# Mutating an antibody against MmpS5

The site on the mycobacterial protein MmpS5 is made mostly of strands, where hydrophobic side chains lie among polar and charged ones. A binder must cover the greasy patches while leaving each polar group either a partner or access to water. Here the binder is an antibody Fv. Every structure and outcome below is computed, so each is a plausible guess and not a measurement.

Target: GPLGSDDPEPFDPKVVTYEIFGTPGAVVDINYLDLDARTQRVNDVTLPWSITLSTTAPSALAHIVAQGNADHIGCRIIVDGELRVESVSTGVNAQTYCIEKSA

Starting design: VH: QVQLQESGPGLVKPSETLSLTCAVSGYSISSFEHLGWIRQPPGKGLEWIGSIFDGGVTLYNPSLKSRVTISVDTSKNQFSLKLSSVTAADTAVYYCAGSESVEMYFENWGQGTLVTVSS VL: QSVLTQPPSVSAAPGQKVTISCSGSSSNIGSYDVSWYQQLPGTAPKLLIYDDNKRPSGIPDRFSGSKSGTSATLGITGLQTGDEADYYCGTPDSSNSLVFGGGTKLEIK

In silico complex, binder last:
Amino acid sequence: GPLGSDDPEPFDPKVVTYEIFGTPGAVVDINYLDLDARTQRVNDVTLPWSITLSTTAPSALAHIVAQGNADHIGCRIIVDGELRVESVSTGVNAQTYCIEKSA
Amino acid sequence: QVQLQESGPGLVKPSETLSLTCAVSGYSISSFEHLGWIRQPPGKGLEWIGSIFDGGVTLYNPSLKSRVTISVDTSKNQFSLKLSSVTAADTAVYYCAGSESVEMYFENWGQGTLVTVSS
Amino acid sequence: QSVLTQPPSVSAAPGQKVTISCSGSSSNIGSYDVSWYQQLPGTAPKLLIYDDNKRPSGIPDRFSGSKSGTSATLGITGLQTGDEADYYCGTPDSSNSLVFGGGTKLEIK
């Protein structure tokens, strides 16, 4: 099988990718949860931006919010290669918010 | 015991900036995942003004966004609201609030302060 | 910005049950979790329900929340005169803002 039949099956890591996209080269601030439910701050980043995290936990809360000098901005939460949530907004200093409670 | 208390002028003239401070006691303001301001015109419902997340990311109500600034002063255990270019339509009770969750709901609320915009 | 619709008022007798509806769309209730707030006369709102159906510590189980599709419901059983208040639903929407319903006044008669 995919986990080997002779050994105790190791728990496959859960892999979560956050993506922030939008106005090319826009500078934004990002607040996201890592997979231990700890808030991480990323300031003055240039779009596009992404981070990939992993955990051995069977589930996790994934959350990301971003805002900056973009006229459009979006977020994605991708869990184990599958897009779970996407949000896009437009306007002056656009803002975006994505949450996936069963990552 | 966590307490939030709004303060600021109760009367603001049209075209000026409404400025409020929320003092947090019994709890470190840094322990909230986000903080927000909500207002309620007399006899009417609740309107979210905006929120600020740990790290400084802000989300603002699109109808107010051009006039709103929310900021945090962790050294004073306070956060603030500035709403510029006010009119009579901005007369409301203003509540500060906080959440220990990243989710968009508020567990802790101040008592509210009435701000009247009048000449 | 999206709209959440609540009945302006509901009434019931002490000891009875009432439900308060909150109607939205796929851009809000259909995509995000709902919270409910109680506002007693002259006081600040208080969180009653979060994550559609969960109660914060200290909220008795006679308050309940549920969601189906794009509509959410607050249920209150064993009504007491102290439940007379305004009740608001709230949820994020696709414009990344928090929206509240217009509020429902519960009268105990």

Numbering is sequential along each chain. Binder residues carry VH or VL, and all others belong to the target.

## Trial 1: VH F53->S and VH V102->A

VH F53 in CDR-H2 rests on H63 and V65, and VH V102 in CDR-H3 on L33 and H63. Does shrinking both affect binding?

Result: It seems to: predicted binding weakens greatly. No reliable pose emerges, perhaps because too much hydrophobic surface is removed.

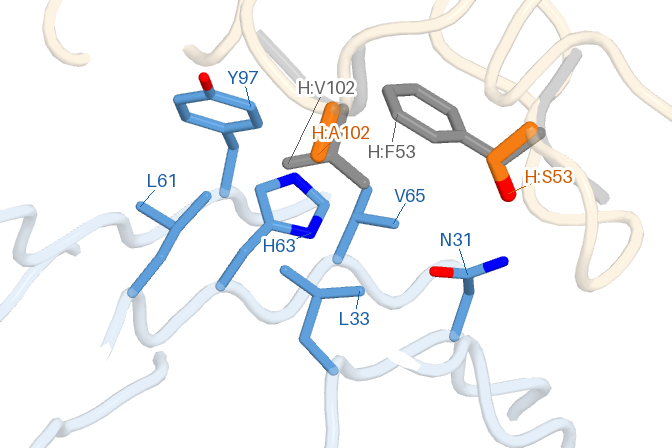
VH F53->S and VH V102->A overlaid on the earlier pose near L33, H63 and V65, with old side chains gray, new ones orange and target residues blue. Here and below, any dashes link polar atoms that lie close in one sampled model; only those that persist from model to model count as bonds in the text.

## Trial 2: VL S31->R and VL S97->P

These serines, in CDR-L1 and CDR-L3, have no lasting target contact. Is replacing them a help, a hindrance or neither?

Result: A predicted help, and both mutations are kept. VL R31 hydrogen-bonds to the E86 backbone and VL P97 lies against Y97, apparently outweighing contacts that VL N96 loses.

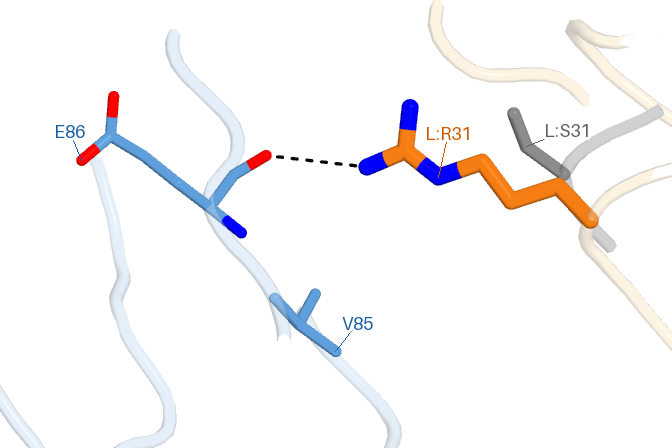
VL S31->R beside V85 and E86.

## Trial 3: VH T58->H and VL D33->T

VH T58 in CDR-H2 grazes Q67 and Q95, while VL D33 in CDR-L1 forms a salt bridge with K101. Do these mutations make a better binder?

Result: No, a worse one is predicted. VH H58 hydrogen-bonds to Q67, but VL T33 meets K101 without a charge. Either the lost bridge or the bulkier histidine could be responsible.

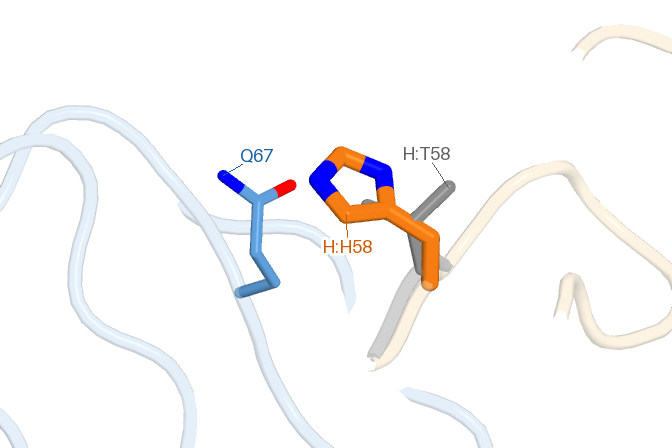
VH T58->H beside Q67.

## Trial 4: VH F53->L and VH T58->D

VH F53 covers H63 and V65, and VH T58 skims Q67 and Q95. Do leucine and aspartate favour binding or disfavour it?

Result: They strongly disfavour it in the prediction, leaving the pose uncertain. As in trial 1, losing the aromatic ring is a suspect.

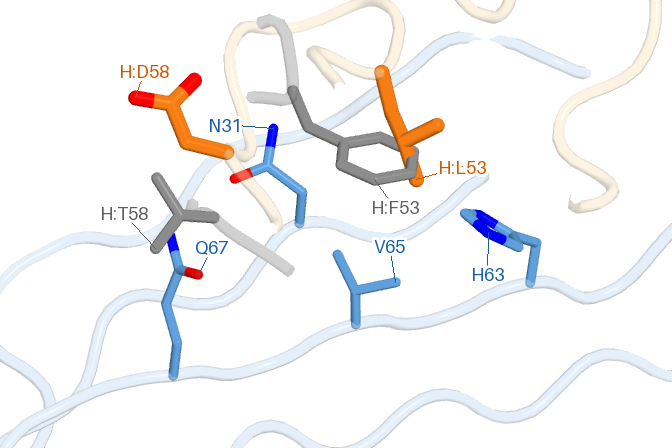
VH F53->L and VH T58->D near H63, V65 and Q67.

## Trial 5: VH V102->Y and VH E103->D

In CDR-H3, VH V102 touches L33 and H63, while VH E103 touches I99 and pairs with K101. Does enlarging one and shortening the other affect binding?

Result: It seems to: modelled binding falls sharply. The contacts survive and VH Y102 also reaches L61, so they do not explain the drop.

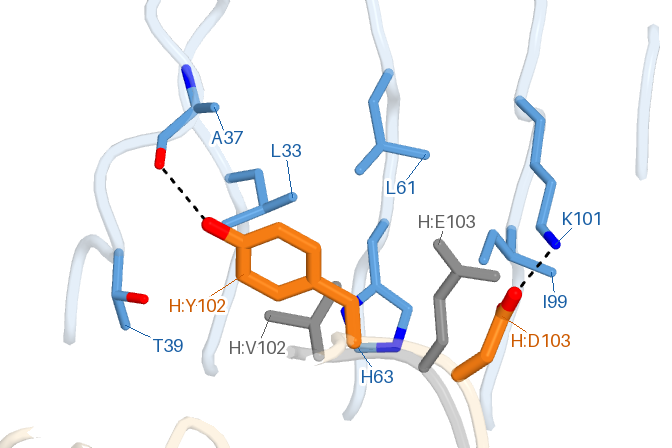
VH V102->Y and VH E103->D near L33, L61, H63 and K101.

## Trial 6: VH V57->T and VL R31->S

VH V57 in CDR-H2 nestles against D29, I30, N31, V65 and A66, and VL R31 bonds to the E86 backbone. What is the verdict on these mutations?

Result: A hindrance to predicted binding. VH T57 hydrogen-bonds to N31 but leaves D29 and I30, and the E86 bond disappears. A hydroxyl may be a poor substitute for valine's methyl here.

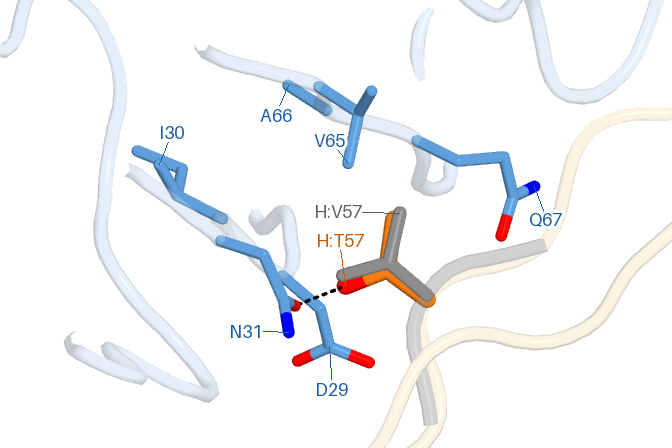
VH V57->T among D29, I30, N31, V65 and A66.

## Trial 7: VL P92->M and VL P97->F

Both CDR-L3 prolines touch Y97. Do methionine and phenylalanine make a better binder?

Result: Yes, by prediction, and this becomes the best design so far. VL M92 stays on Y97, while VL F97 spans Q95, T96 and Y97. Broader coverage of this strand may help, though either mutation could contribute.

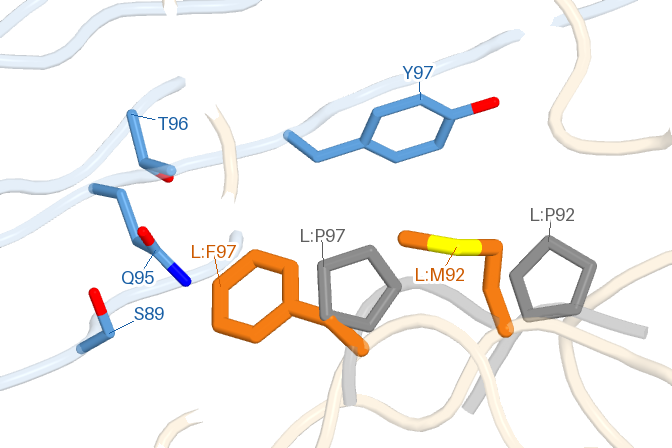
VL P92->M and VL P97->F beside Q95, T96 and Y97.

## Trial 8: VH T58->A and VL D33->L

VH T58 lightly brushes Q67 and Q95, and VL D33 pairs with K101. Do nonpolar replacements favour binding or disfavour it?

Result: Neither, the prediction suggests, so they are not kept. VL L33 still touches K101, and CDR-H2 rearranges its bonds to N31. The salt bridges from VL D33 to K101 and VH D54 to R41 vanish, so both may be dispensable.

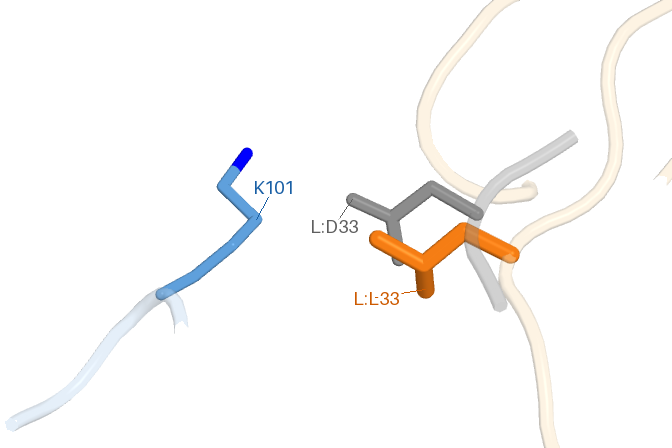
VL D33->L beside K101.

## Trial 9: VH D54->E and VL F97->S

VH D54 in CDR-H2 pairs with R41 and bonds through its backbone to N31. VL F97 covers Q95 through Y97. Do these mutations affect binding?

Result: They seem to: computed binding weakens. VH E54 keeps its partners, but VL S97 loses hold of the target, which is the likelier cost.

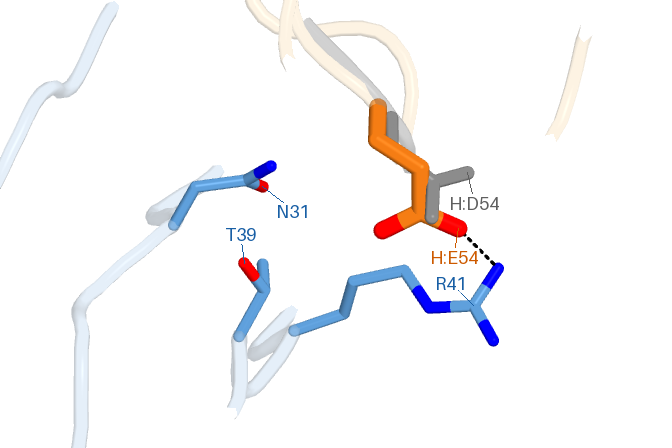
VH D54->E near N31, T39 and R41.

## Trial 10: VH V57->I and VL M92->Q

VH V57 sits against D29 through N31, V65 and A66, and VL M92 against Y97. Are these mutations a help, a hindrance or neither?

Result: A predicted hindrance. Both positions keep their partners, though VL F97 slips off T96. Extra bulk or added polarity might be the cause, but the contacts do not settle it.

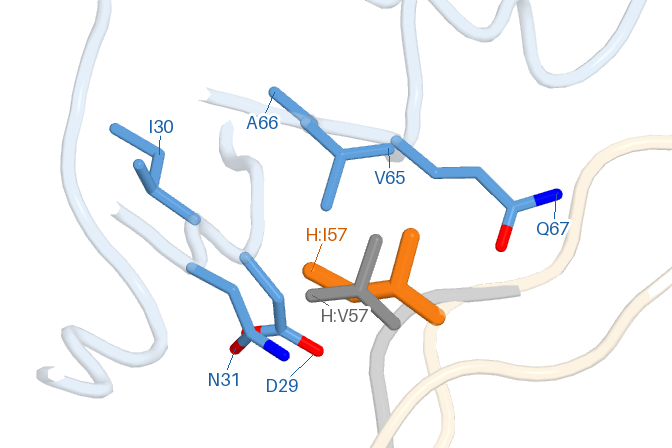
VH V57->I near D29, N31 and V65.

## Trial 11: VH V57->I and VH V102->S

VH V57 occupies that same patch, and VH V102 leans on L33 and H63. Does this pair of mutations make a better binder?

Result: No, a far worse one is expected. VH I57 loses A66 and VH S102 loses L33. The drop exceeds that of trial 10, which shares the isoleucine, suggesting that serine suits this hydrophobic spot poorly.

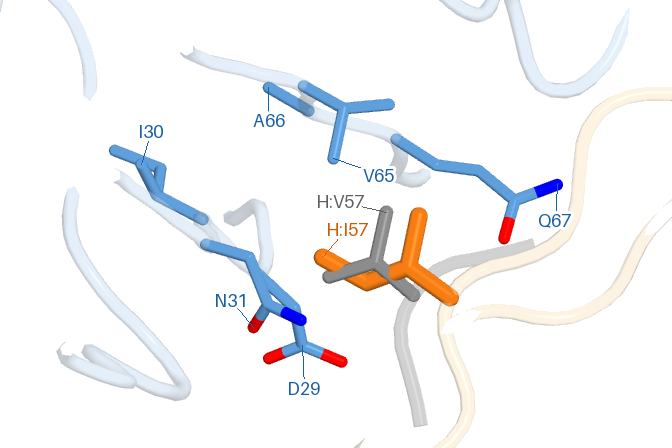
VH V57->I near I30, V65 and A66.

## Trial 12: VH F53->S and VL F97->Y

VH F53 lies over H63 and V65, and VL F97 along Q95 through Y97. Do these hydroxyl-bearing replacements favour binding or disfavour it?

Result: They disfavour modelled binding. VH S53 trades its packing for a hydrogen bond to N31, and VL Y97 makes no lasting contact. Lost aromatic packing at either place could account for this.

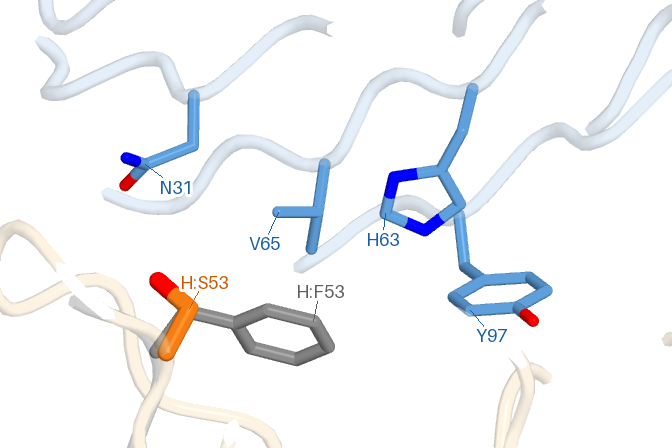
VH F53->S near N31, H63 and V65.

## Trial 13: VH G55->V and VL D51->V

VH G55 in CDR-H2 scarcely reaches R41 and N43, while VL D51 in CDR-L2 pairs with K101. Do valines here affect binding?

Result: They seem to: predicted binding weakens. The VH V55 backbone bonds to R41, but VL V51 cannot form the salt bridge. That loss may matter, as may losing glycine's flexibility.

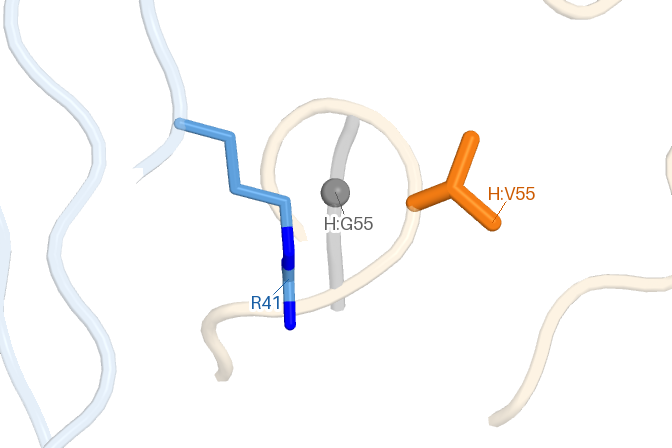
VH G55->V beside R41.

## Trial 14: VH V102->M and VL R31->N

VH V102 contacts L33 and H63, and VL R31 the E86 backbone. What is the verdict on methionine and asparagine?

Result: A large computed hindrance. VH M102 extends to L61 and moves its backbone bond from H63 to Y97, while the E86 bond goes. Hydrophobicity alone may not replace valine's compact, branched shape.

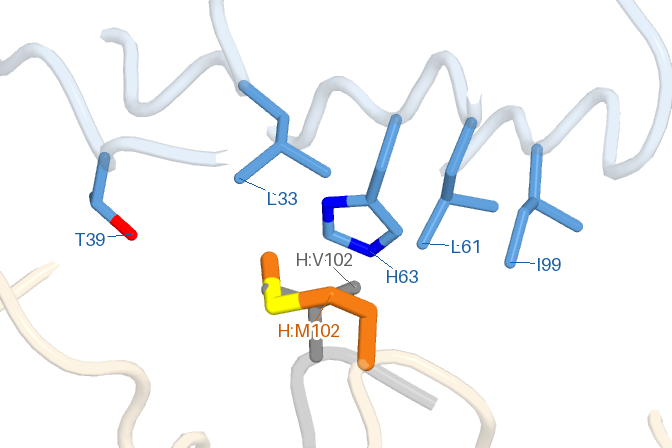
VH V102->M near L33, L61 and H63.

## Trial 15: VH E33->I and VH L59->R

VH E33 in CDR-H1 hydrogen-bonds to T39, and VH L59 in CDR-H2 rests on Q95 and Y97. Do these mutations make a better binder?

Result: No, a much worse one is predicted, with no dependable pose. Isoleucine's side chain cannot hydrogen-bond, and arginine may bury a charge, so either could be at fault.

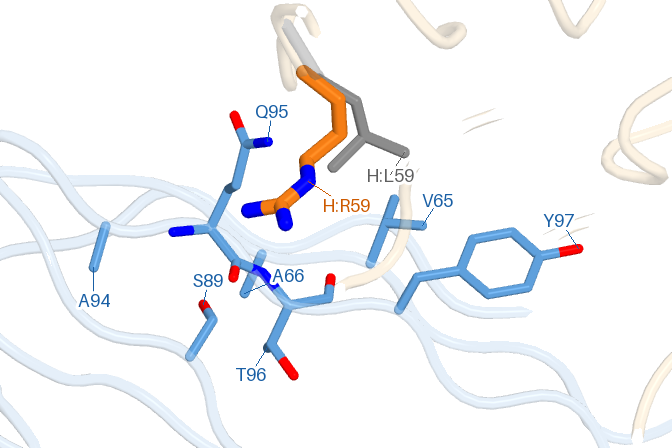
VH L59->R overlaid on the earlier pose near Q95 and Y97.

## Trial 16: VH T58->L and VL R31->T

VH T58 only grazes Q67 and Q95, and VL R31 bonds to E86. Do leucine and threonine favour binding or disfavour it?

Result: Neither, by prediction, and they are not kept. VH L58 remains peripheral and VL T31 loses the E86 bond, suggesting that this bond is worth little.

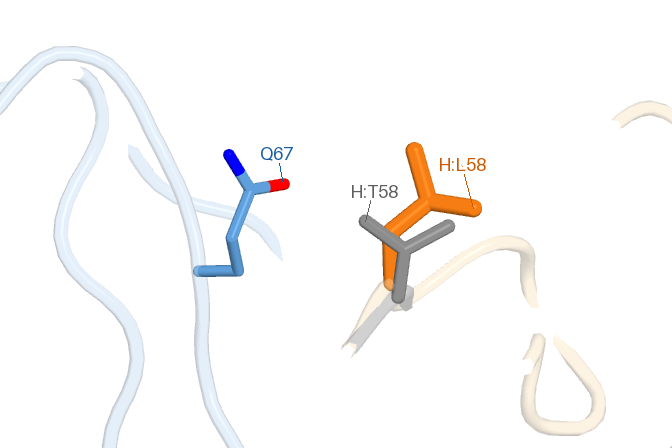
VH T58->L beside Q67.

## Trial 17: VH G55->Q and VH Y60->H

In CDR-H2, VH G55 skims R41 and N43, and the VH Y60 backbone bonds to Q95. Do these mutations affect binding?

Result: They do not appear to change computed binding, and the best design so far stands. VH Q55 hardly meets R41, and VH H60 keeps the backbone bond, which presumably does not need tyrosine. VH K65 in the framework loses its bonds to V92 and N93 without evident net cost.

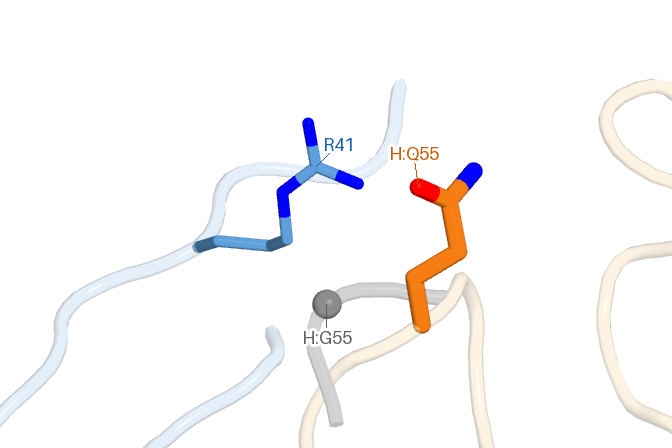
VH G55->Q beside R41.

## Trial 18: VH E33->K and VH L35->A

In CDR-H1, VH E33 bonds to T39, while VH L35 has no regular target contact. Is reversing one's charge and trimming the other a help, a hindrance or neither?

Result: A predicted help, and both are kept. VH K33 bonds to T39 and the A37 backbone, VH F53 gains Y97, and VH D54 shifts from N31 and R41 to T39. Lysine can donate to a backbone carbonyl, and alanine may let the loops settle, but their effects are not separated.

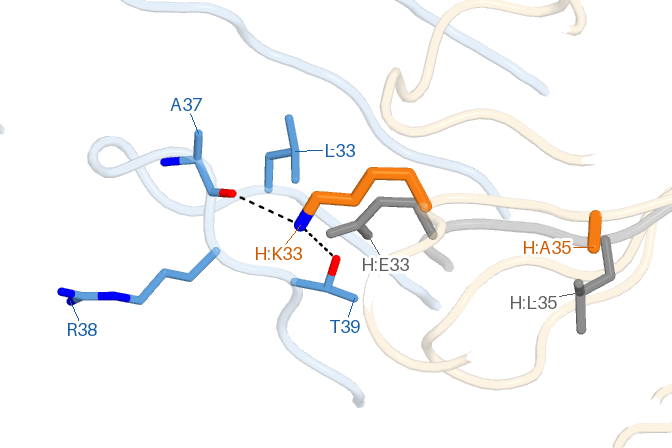
VH E33->K and VH L35->A with A37, R38 and T39.

## What does MmpS5 want from a binder?

The best design overall comes from trial 18 and is predicted to bind far better than the start. It carries VH E33->K, VH L35->A, VL S31->R, VL P92->M and VL S97->F.

Final design: VH: QVQLQESGPGLVKPSETLSLTCAVSGYSISSFKHAGWIRQPPGKGLEWIGSIFDGGVTLYNPSLKSRVTISVDTSKNQFSLKLSSVTAADTAVYYCAGSESVEMYFENWGQGTLVTVSS VL: QSVLTQPPSVSAAPGQKVTISCSGSSSNIGRYDVSWYQQLPGTAPKLLIYDDNKRPSGIPDRFSGSKSGTSATLGITGLQTGDEADYYCGTMDSSNFLVFGGGTKLEIK

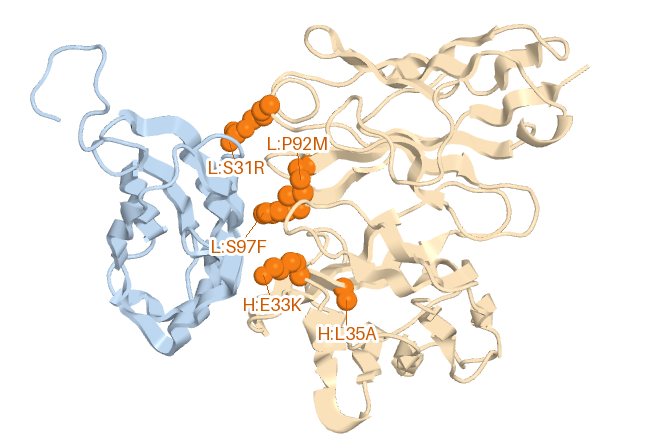
The final complex, with the target pale blue, the binder pale orange and side chains that differ from the start as orange spheres.

The predictions favour a closely fitted hydrophobic centre: aromatic VH F53 over H63 and V65, compact VH V57 near N31 and V65, and VH V102 against L33 and H63. Around Q95 and Y97 they favour nonpolar cover from VH L59, VH M104, VL M92 and VL F97.

Among polar contacts, they favour a donor such as VH K33 near A37 and T39, and acids around K101, where VH E103 and VL D51 remain but VL D33 looks replaceable. VL position 31 and VH positions 55, 58 and 60 tolerate some changes.

They argue against removing either phenylalanine, and against resizing either valine or making it polar. Every variant at VH position 102 fares far worse, even with added contacts. Because mutations come in pairs, these preferences for single positions remain inferences.